Tuning a nanobody against a Rhizophagus ubiquitin-like protein

A phenylalanine in a loop of the target lies against two aromatic rings of the starting nanobody, a tryptophan and a tyrosine. It marks one part of a site spanning strands, loops and a short helix on a ubiquitin-like domain-containing protein from Rhizophagus.

Target sequence: MGFDLGSKMSEITEITEITLNCLIVPFGRLHGLLLDRVTPRVTVRRSQTVSALEVAIQRELVAPYNTVRLSFYKTPDMTPMQPQDLISKFFDEEPRDDYCHIIVHPLSE

Starting nanobody: QVQLVESGGGLVQPGGSLRLSCAASGFPLEFLQINWYRQVPGQGLEWVTSIIMLDFKYYADSVKGRFTVSRDNPKSTVSLQMNSLKPEDTGVYYCMAIPLINIKVRHWGQGTQVTVSS

Structure prediction before any mutation:
């Protein structure tokens, strides 16, 4: 019977870092995005702004999609997440890892 | 277990219309993102349209204005109304569901053939 140090370290990480399941809708400039790329899972710090989320998701995409500007909506009510908002405004604790947290759109241009 | 069955495909002349249906079972439709993809001969799988929570709807540029997706949650059915059909719309149309609660899992129907030719 061992002490679960890994679980305790995980709880500390959840306080400062958060992992989000995203769903990218492949319209507009994201047309042609491969199916295995539309559900990225990204880790960001709760103290960062939504702009950091855009960067994290772009890093999960391959050219040319990795330069597409993005907008974000919190599920299930589709509340817009503005670039300057803190991530903690929408996620004040680690959300469950079994559902979609964020819908991602390409920005209209 | 989510199961999807497409229907409504067929042969139609250019400029005609078809309505496809996707009957979903095994999970409440209102908690599924429903997507229509098509396999066009000689090309890969192409995204056509999506309908997600709160009936937000999205269309590929090639079909916008001609296709309309809709959802009937009591009947557990998504419909795709296809108007002003072109030969380029020929292909096998699949509905695909992504559940909100298990976003990594994708459920596919078997497809329905749409052929647009004179």
């Amino acid at each position: 019977m061992g002490f679960d140090l890994g679980s305790k370290m995980s709880e500390i990480t959840e306080i400062t870092e958060i992992t989000l399941n995203c769903l990218i809708v492949p319209f507009g400039r994201l047309h042609g995005l491969l199916l295995d790329r539309v559900t990225p899972r990204v880790t960001v710090r709760r103290s960062q702004t939504v702009s950091a989320l855009e960067v994290a998701i772009q890093r999960e995409l391959v050219a040319p999609y990795n330069t597409v500007r993005l907008s974000f909506y919190k599920t299930p009510d589709m509340t817009p997440m503005q670039p300057q908002d803190l991530i903690s405004k929408f996620f004040d604790e680690e959300p469950r890892d079994d559902y979609c947290h964020i819908i991602v759109h390409p920005l209209s241009e | 277990q989510v199961q999807l069955v497409e229907s409504g495909g067929g042969l139609v002349q250019p400029g005609g219309s078809l309505r496809l249906s996707c009957a979903a079972s095994g999970f409440p439709l209102e908690f599924l993102q429903i997507n229509w993809y098509r396999q066009v001969p000689g090309q890969g799988l192409e995204w056509v349209t999506s309908i997600i929570m709160l009936d937000f709807k999205y269309y590929a540029d090639s079909v916008k204005g001609r296709f309309t997706v809709s959802r009937d949650n009591p009947k557990s059915t998504v419909s795709l109304q296809m108007n002003s059909l072109k030969p380029e719309d020929t292909g096998v149309y699949y509905c695909m569901a992504i559940p909100l609660i298990n976003i990594k899992v994708r459920h596919w129907g078997q497809g329905t053939q749409v052929t647009v030719s004179s």

All structures and binding effects here come from a prediction model, with nothing measured at the bench. Residues are numbered sequentially along each chain, without an antibody numbering scheme.

Initially, the binder's framework meets target P26, F27 and L35, CDR2 covers the area around target M78, and CDR3 makes backbone hydrogen bonds with target D98 and C100. Each variant is built on and compared with the current lead, the best design so far.

Q: What does L54Y do in CDR2?

A: The variant is predicted to bind much more weakly. The leucine rests against target D77 and M78. A bulkier ring may not fit there, but the model finds no reliable arrangement of the complex to inspect.

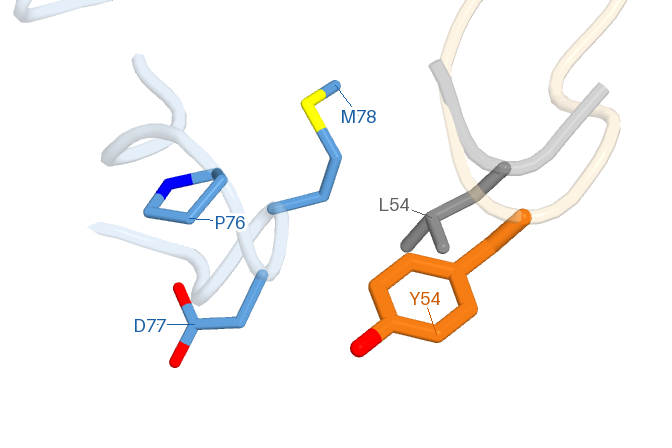
L54Y beside target P76, D77 and M78, with the old side chain gray, the new one orange and target residues blue. Each close-up shows one of several predicted models, with close polar atoms joined by dashes; the discussion ignores those that don't recur across predictions.

Q: What about I52V, also in CDR2?

A: Predicted binding is much weaker. Isoleucine contacts target M78 and I103, and valine, one carbon smaller, may underfill that hydrophobic patch. The new pose is too uncertain to confirm this.

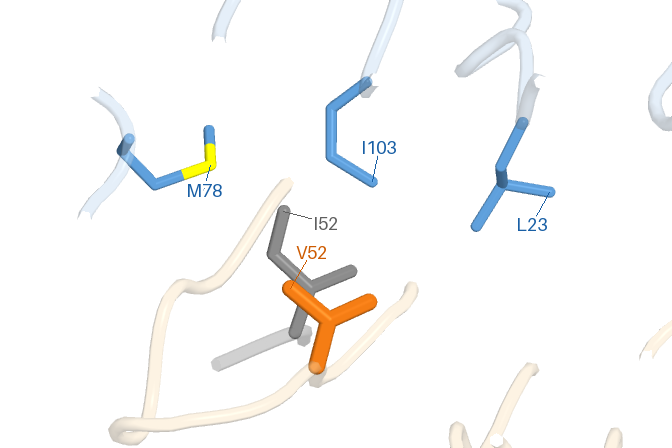
I52V with target L23, M78 and I103.

Q: How does Q33A in CDR1 fare?

A: It is predicted to bind more tightly and becomes the current lead. Glutamine presses against target L23, whereas alanine only grazes it. Binder L54 and I103 also lose some packing, so added contact cannot explain the gain. Removing a polar amide from beside a leucine may help.

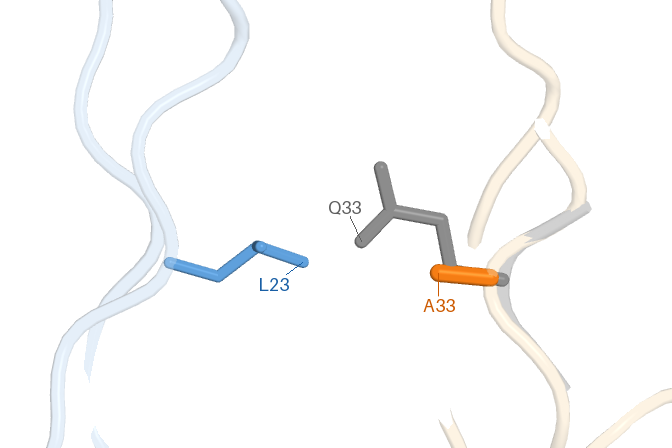
Q33A with target L23.

Q: What follows from Y58N+I101G, in CDR2 and CDR3?

A: The pair is predicted to bind more weakly. Asparagine keeps contact with target V25 and F27 and a hydrogen bond to H105, but loses the ring's packing against that histidine. Glycine gives up most contact with target Y99. Either loss could matter.

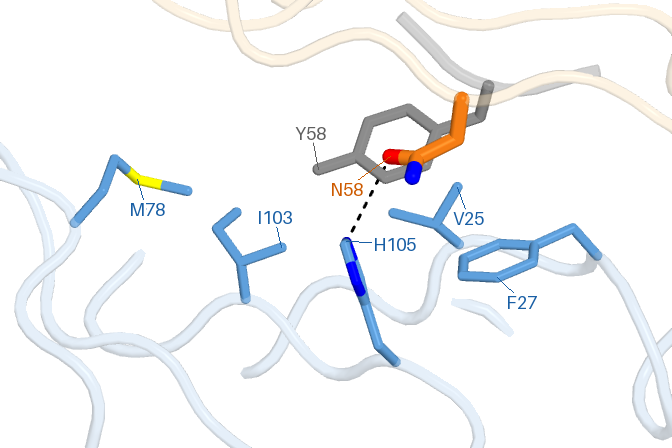
Y58N with target V25, F27 and H105.

Q: And Y58W on its own?

A: Predicted binding is about the same, so tyrosine stays. Tryptophan still covers target V25, F27 and H105 and reaches M78, but lacks the hydrogen bond to H105. The gain and loss may cancel.

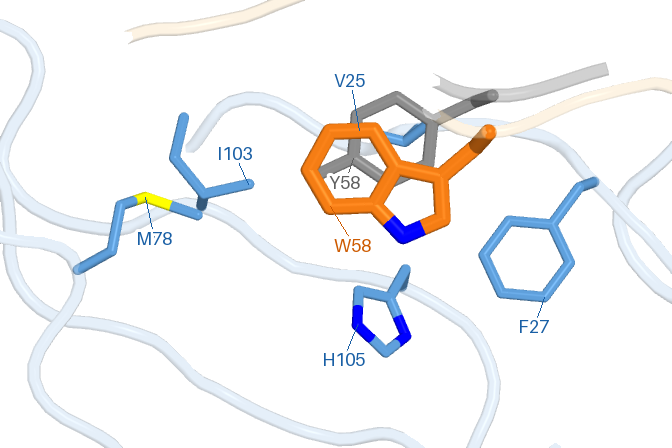
Y58W with target V25, F27, M78 and H105.

Q: What happens with K104N+R106Y in CDR3?

A: The prediction hardly moves, and neither substitution is kept. Like arginine, tyrosine hydrogen bonds to target T39 and the L35 backbone, and it adds packing against both. Binder position 104 merely trades a glancing contact with target R41 for one with T39.

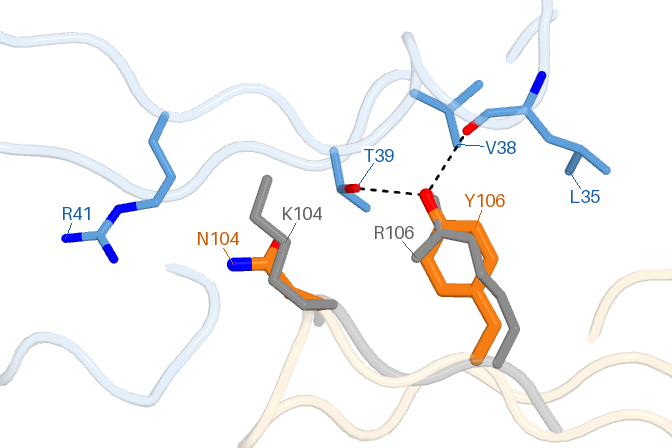
K104N+R106Y with target L35, T39 and R41.

Q: What does K104R do alone?

A: This variant is predicted to bind more tightly and takes over as the current lead. Arginine, like lysine, only brushes target R41. The benefit may be indirect, since neighbouring binder I103 gains packing against target L23 and a backbone hydrogen bond with D98.

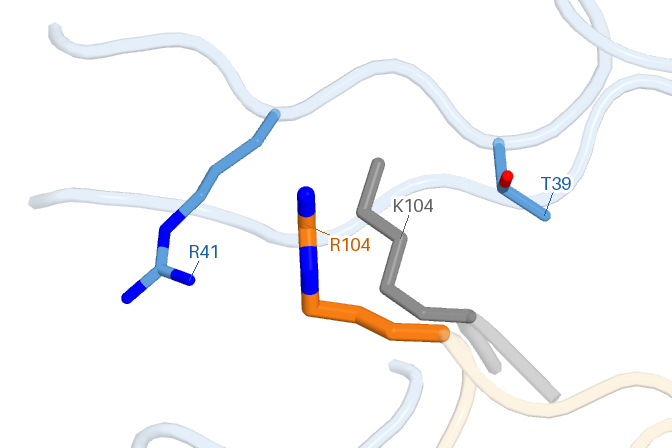
K104R with target T39 and R41.

Q: How does CDR3 respond to I98M+I103D?

A: The design is predicted to bind much more weakly. Aspartate retains the backbone bond to target D98 but loses isoleucine's packing against N21, L23, T39 and C100. Methionine picks up much of that surface, and the backbone bond to target C100 shifts from binder L100 to P99. Putting a charge in a packed position is a plausible cost, though the substitutions are not separated.

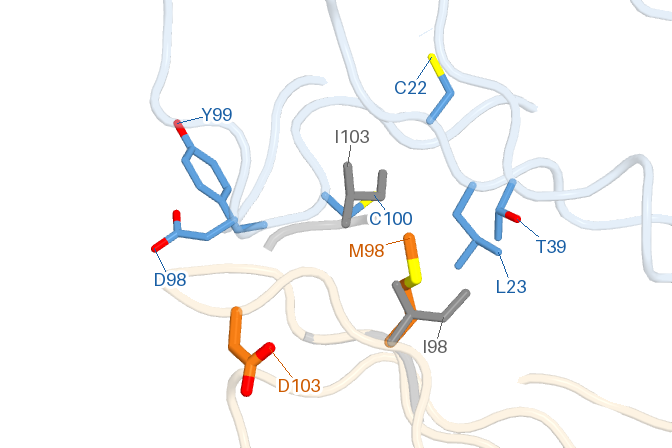
I98M+I103D near target L23, T39, D98 and C100, with the old binder overlaid on the new pose.

Q: What comes of Y59W+L100I, in CDR2 and CDR3?

A: Modelled binding stays level, and the current lead stands. Either ring at binder position 59 only skims target F27. Isoleucine loses leucine's packing against target C100 but preserves the backbone hydrogen bond, which needs no particular side chain.

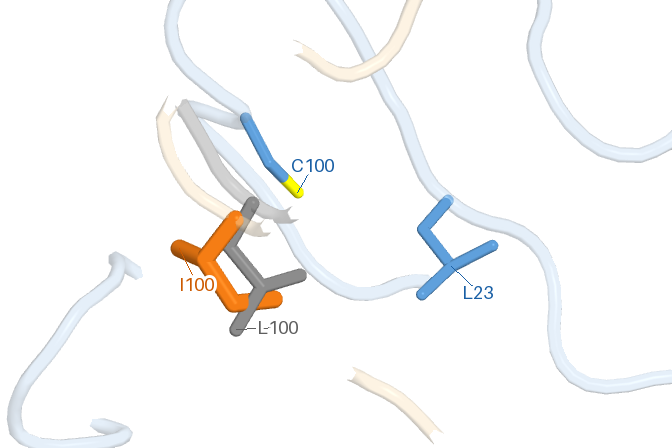
L100I with target L23 and C100.

Q: What if CDR2 takes I52Y?

A: It is predicted to bind more weakly. Tyrosine keeps contact with target I103 and adds L23 and V25, but binder M53 loses target T75 and I103. The large ring may win its contacts by displacing its neighbour.

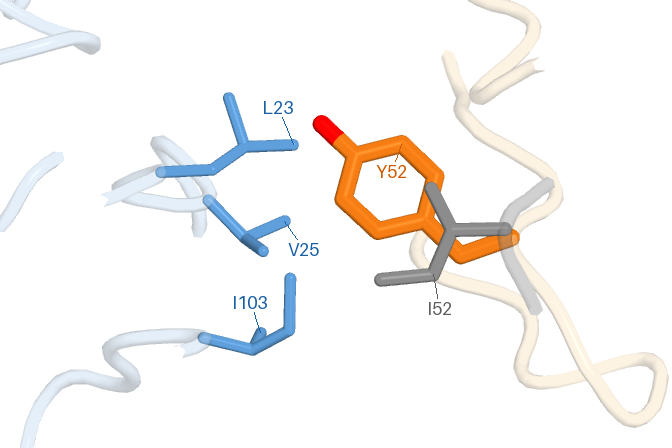
I52Y with target L23, V25 and I103.

Q: What is the effect of A33Q+R104E?

A: Much weaker binding is predicted. Glutamine again presses on target L23, while glutamate loses arginine's light touch on R41. CDR3 also gives up packing on target Y99 and C100 and the backbone bond from binder I103 to target D98. Reversing Q33A probably contributes, and a negative charge may sit poorly near target D97 and D98.

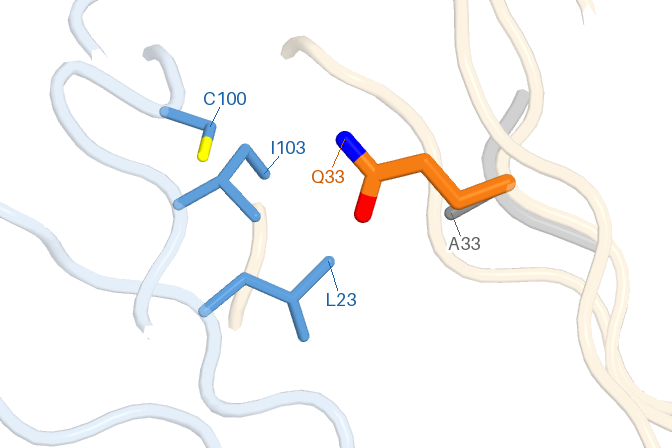
A33Q with target L23, C100 and I103.

Q: How about P99D+I101Y in CDR3?

A: Together they are predicted to bind more tightly, and both enter the current lead. Tyrosine lies against target Y99 as isoleucine does, and neither proline nor aspartate holds a lasting target contact. The contacts leave this gain unexplained.

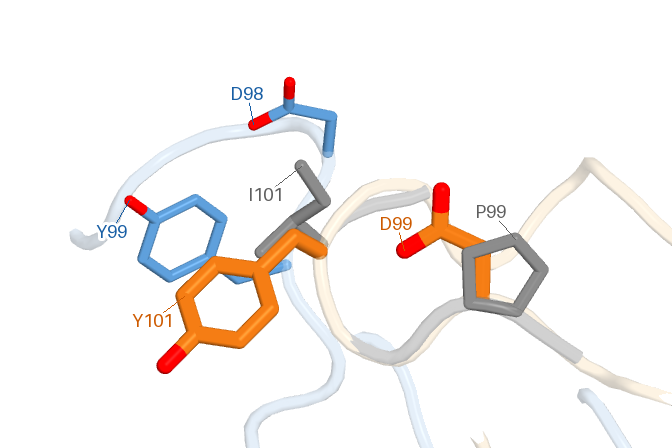
P99D+I101Y with target D98 and Y99.

Q: What does L100Q+I103L do in the same loop?

A: Predicted binding weakens. Glutamine keeps the backbone bond to target C100 but loses the packing, and leucine at binder position 103 exchanges target T39 for C22. Binder R104 also loses a hydrogen bond that it makes to the target T39 backbone in the current lead. Either substitution could be responsible.

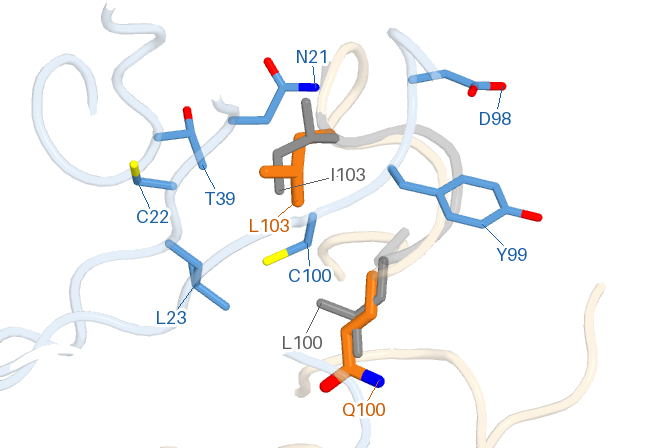
L100Q+I103L with target N21, C22, T39 and C100.

Q: And L100I+Y101I?

A: There is little predicted difference, so the pair is not adopted. The isoleucines preserve the contacts with target C100 and Y99. Binder R104 loses its bond to target T39 here too, suggesting that this bond is dispensable.

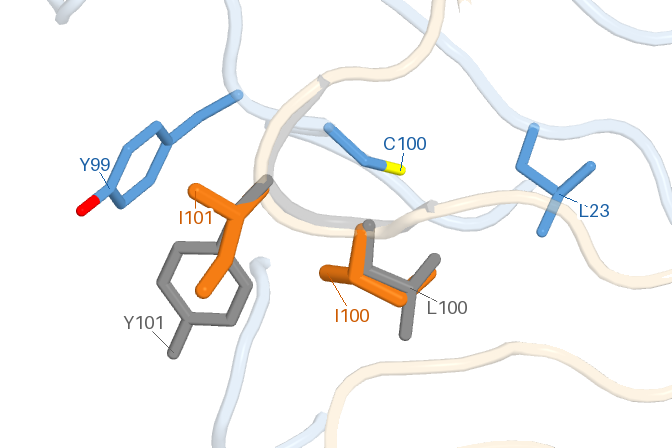
L100I+Y101I with target L23, Y99 and C100.

Q: How does Y58R fare in CDR2?

A: The variant is predicted to bind more weakly. Arginine still lies along target V25, F27 and H105, but the hydrogen bond to H105 goes, and binder W47 loses its hold on target H31. Since tryptophan manages without the H105 bond, exchanging an aromatic ring for a flexible, charged chain seems the likelier cost.

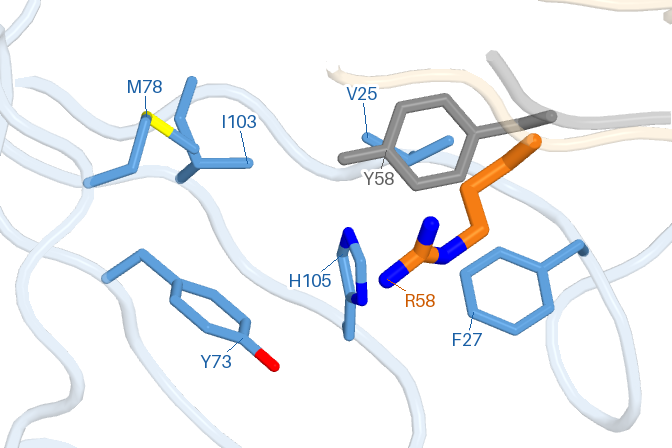
Y58R with target V25, F27 and H105.

Q: What happens with I103H in CDR3?

A: The model predicts weaker binding. Histidine keeps isoleucine's partners and adds packing and a hydrogen bond at target C22. Elsewhere, binder W47 parts from target H31 and binder R104 loses its bond to target T39. The polar ring may fit only by shifting the wider interface.

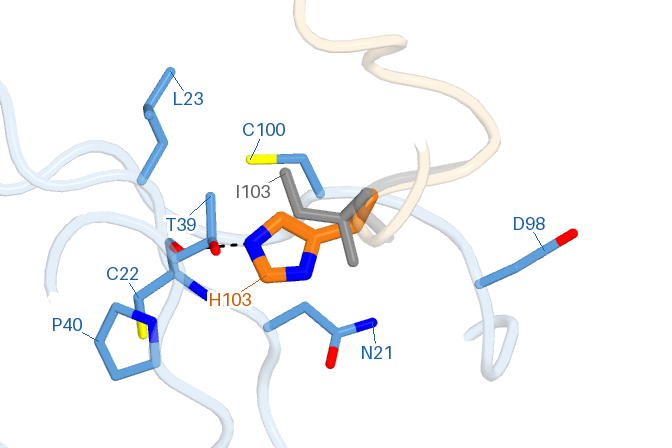
I103H with target N21, C22, T39 and C100.

Q: What does Y101I do by itself?

A: Predicted binding is essentially unchanged, and tyrosine stays. Both side chains rest on target Y99, while binder R104 swaps its bond to target T39 for a salt bridge with D97. This hints that P99D matters in the earlier paired gain, perhaps through loop shape.

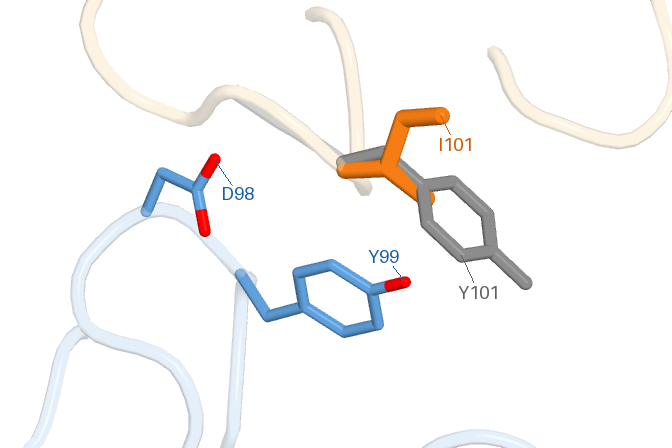
Y101I with target D98 and Y99.

Q: What comes of I103P in CDR3?

A: It is predicted to bind more weakly. Proline still contacts target N21 and C100, but loses T39 and the backbone bond to D98. Its ring restricts the backbone and leaves no amide hydrogen to donate, which may explain the loss.

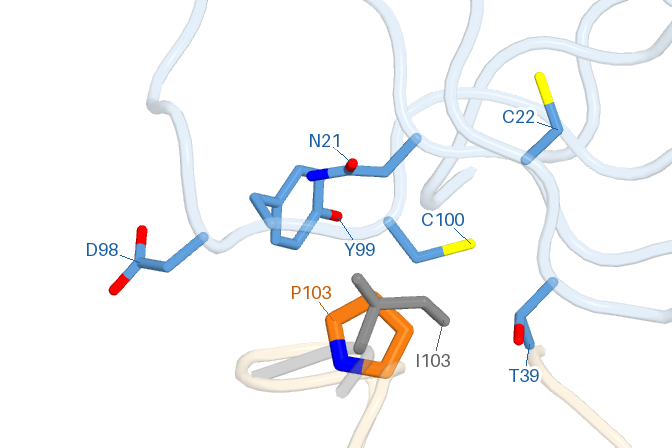
I103P with target N21, T39, D98 and C100.

The best design overall carries Q33A+P99D+I101Y+K104R and is predicted to bind much more tightly than the start, with a confidently modelled interface.

Final nanobody: QVQLVESGGGLVQPGGSLRLSCAASGFPLEFLAINWYRQVPGQGLEWVTSIIMLDFKYYADSVKGRFTVSRDNPKSTVSLQMNSLKPEDTGVYYCMAIDLYNIRVRHWGQGTQVTVSS

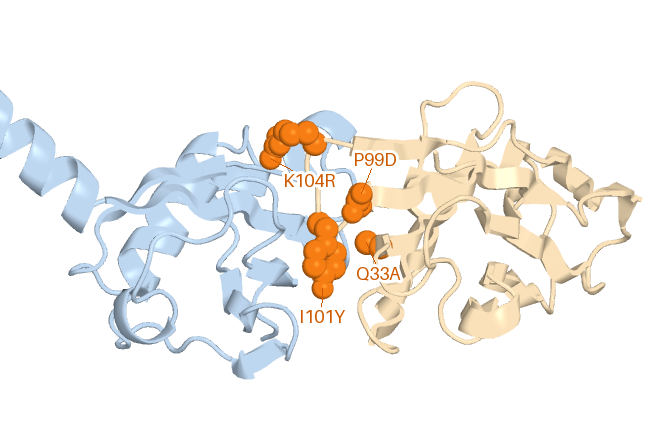
The final complex, with the target pale blue, the binder pale orange and side chains that differ from the start as orange spheres.

For this target, the predictions favor an aromatic residue at binder position 58 against target V25, F27 and H105, and isoleucine at binder positions 52 and 103, where every variant tried does worse. They favor CDR3 backbone pairing with target D98 and C100, supported by leucine or isoleucine at binder position 100 and tyrosine or isoleucine at 101. Alanine at binder position 33, arginine at 104 and possibly aspartate at 99 help despite little direct contact. Binder Y37, W47, M53, F56 and W108 supply further packing, though alternatives are untested. The predictions argue against tyrosine at binder position 54, glutamine at 33, resizing 52, and a polar residue or proline at 103, even when the newcomer touches more of the target.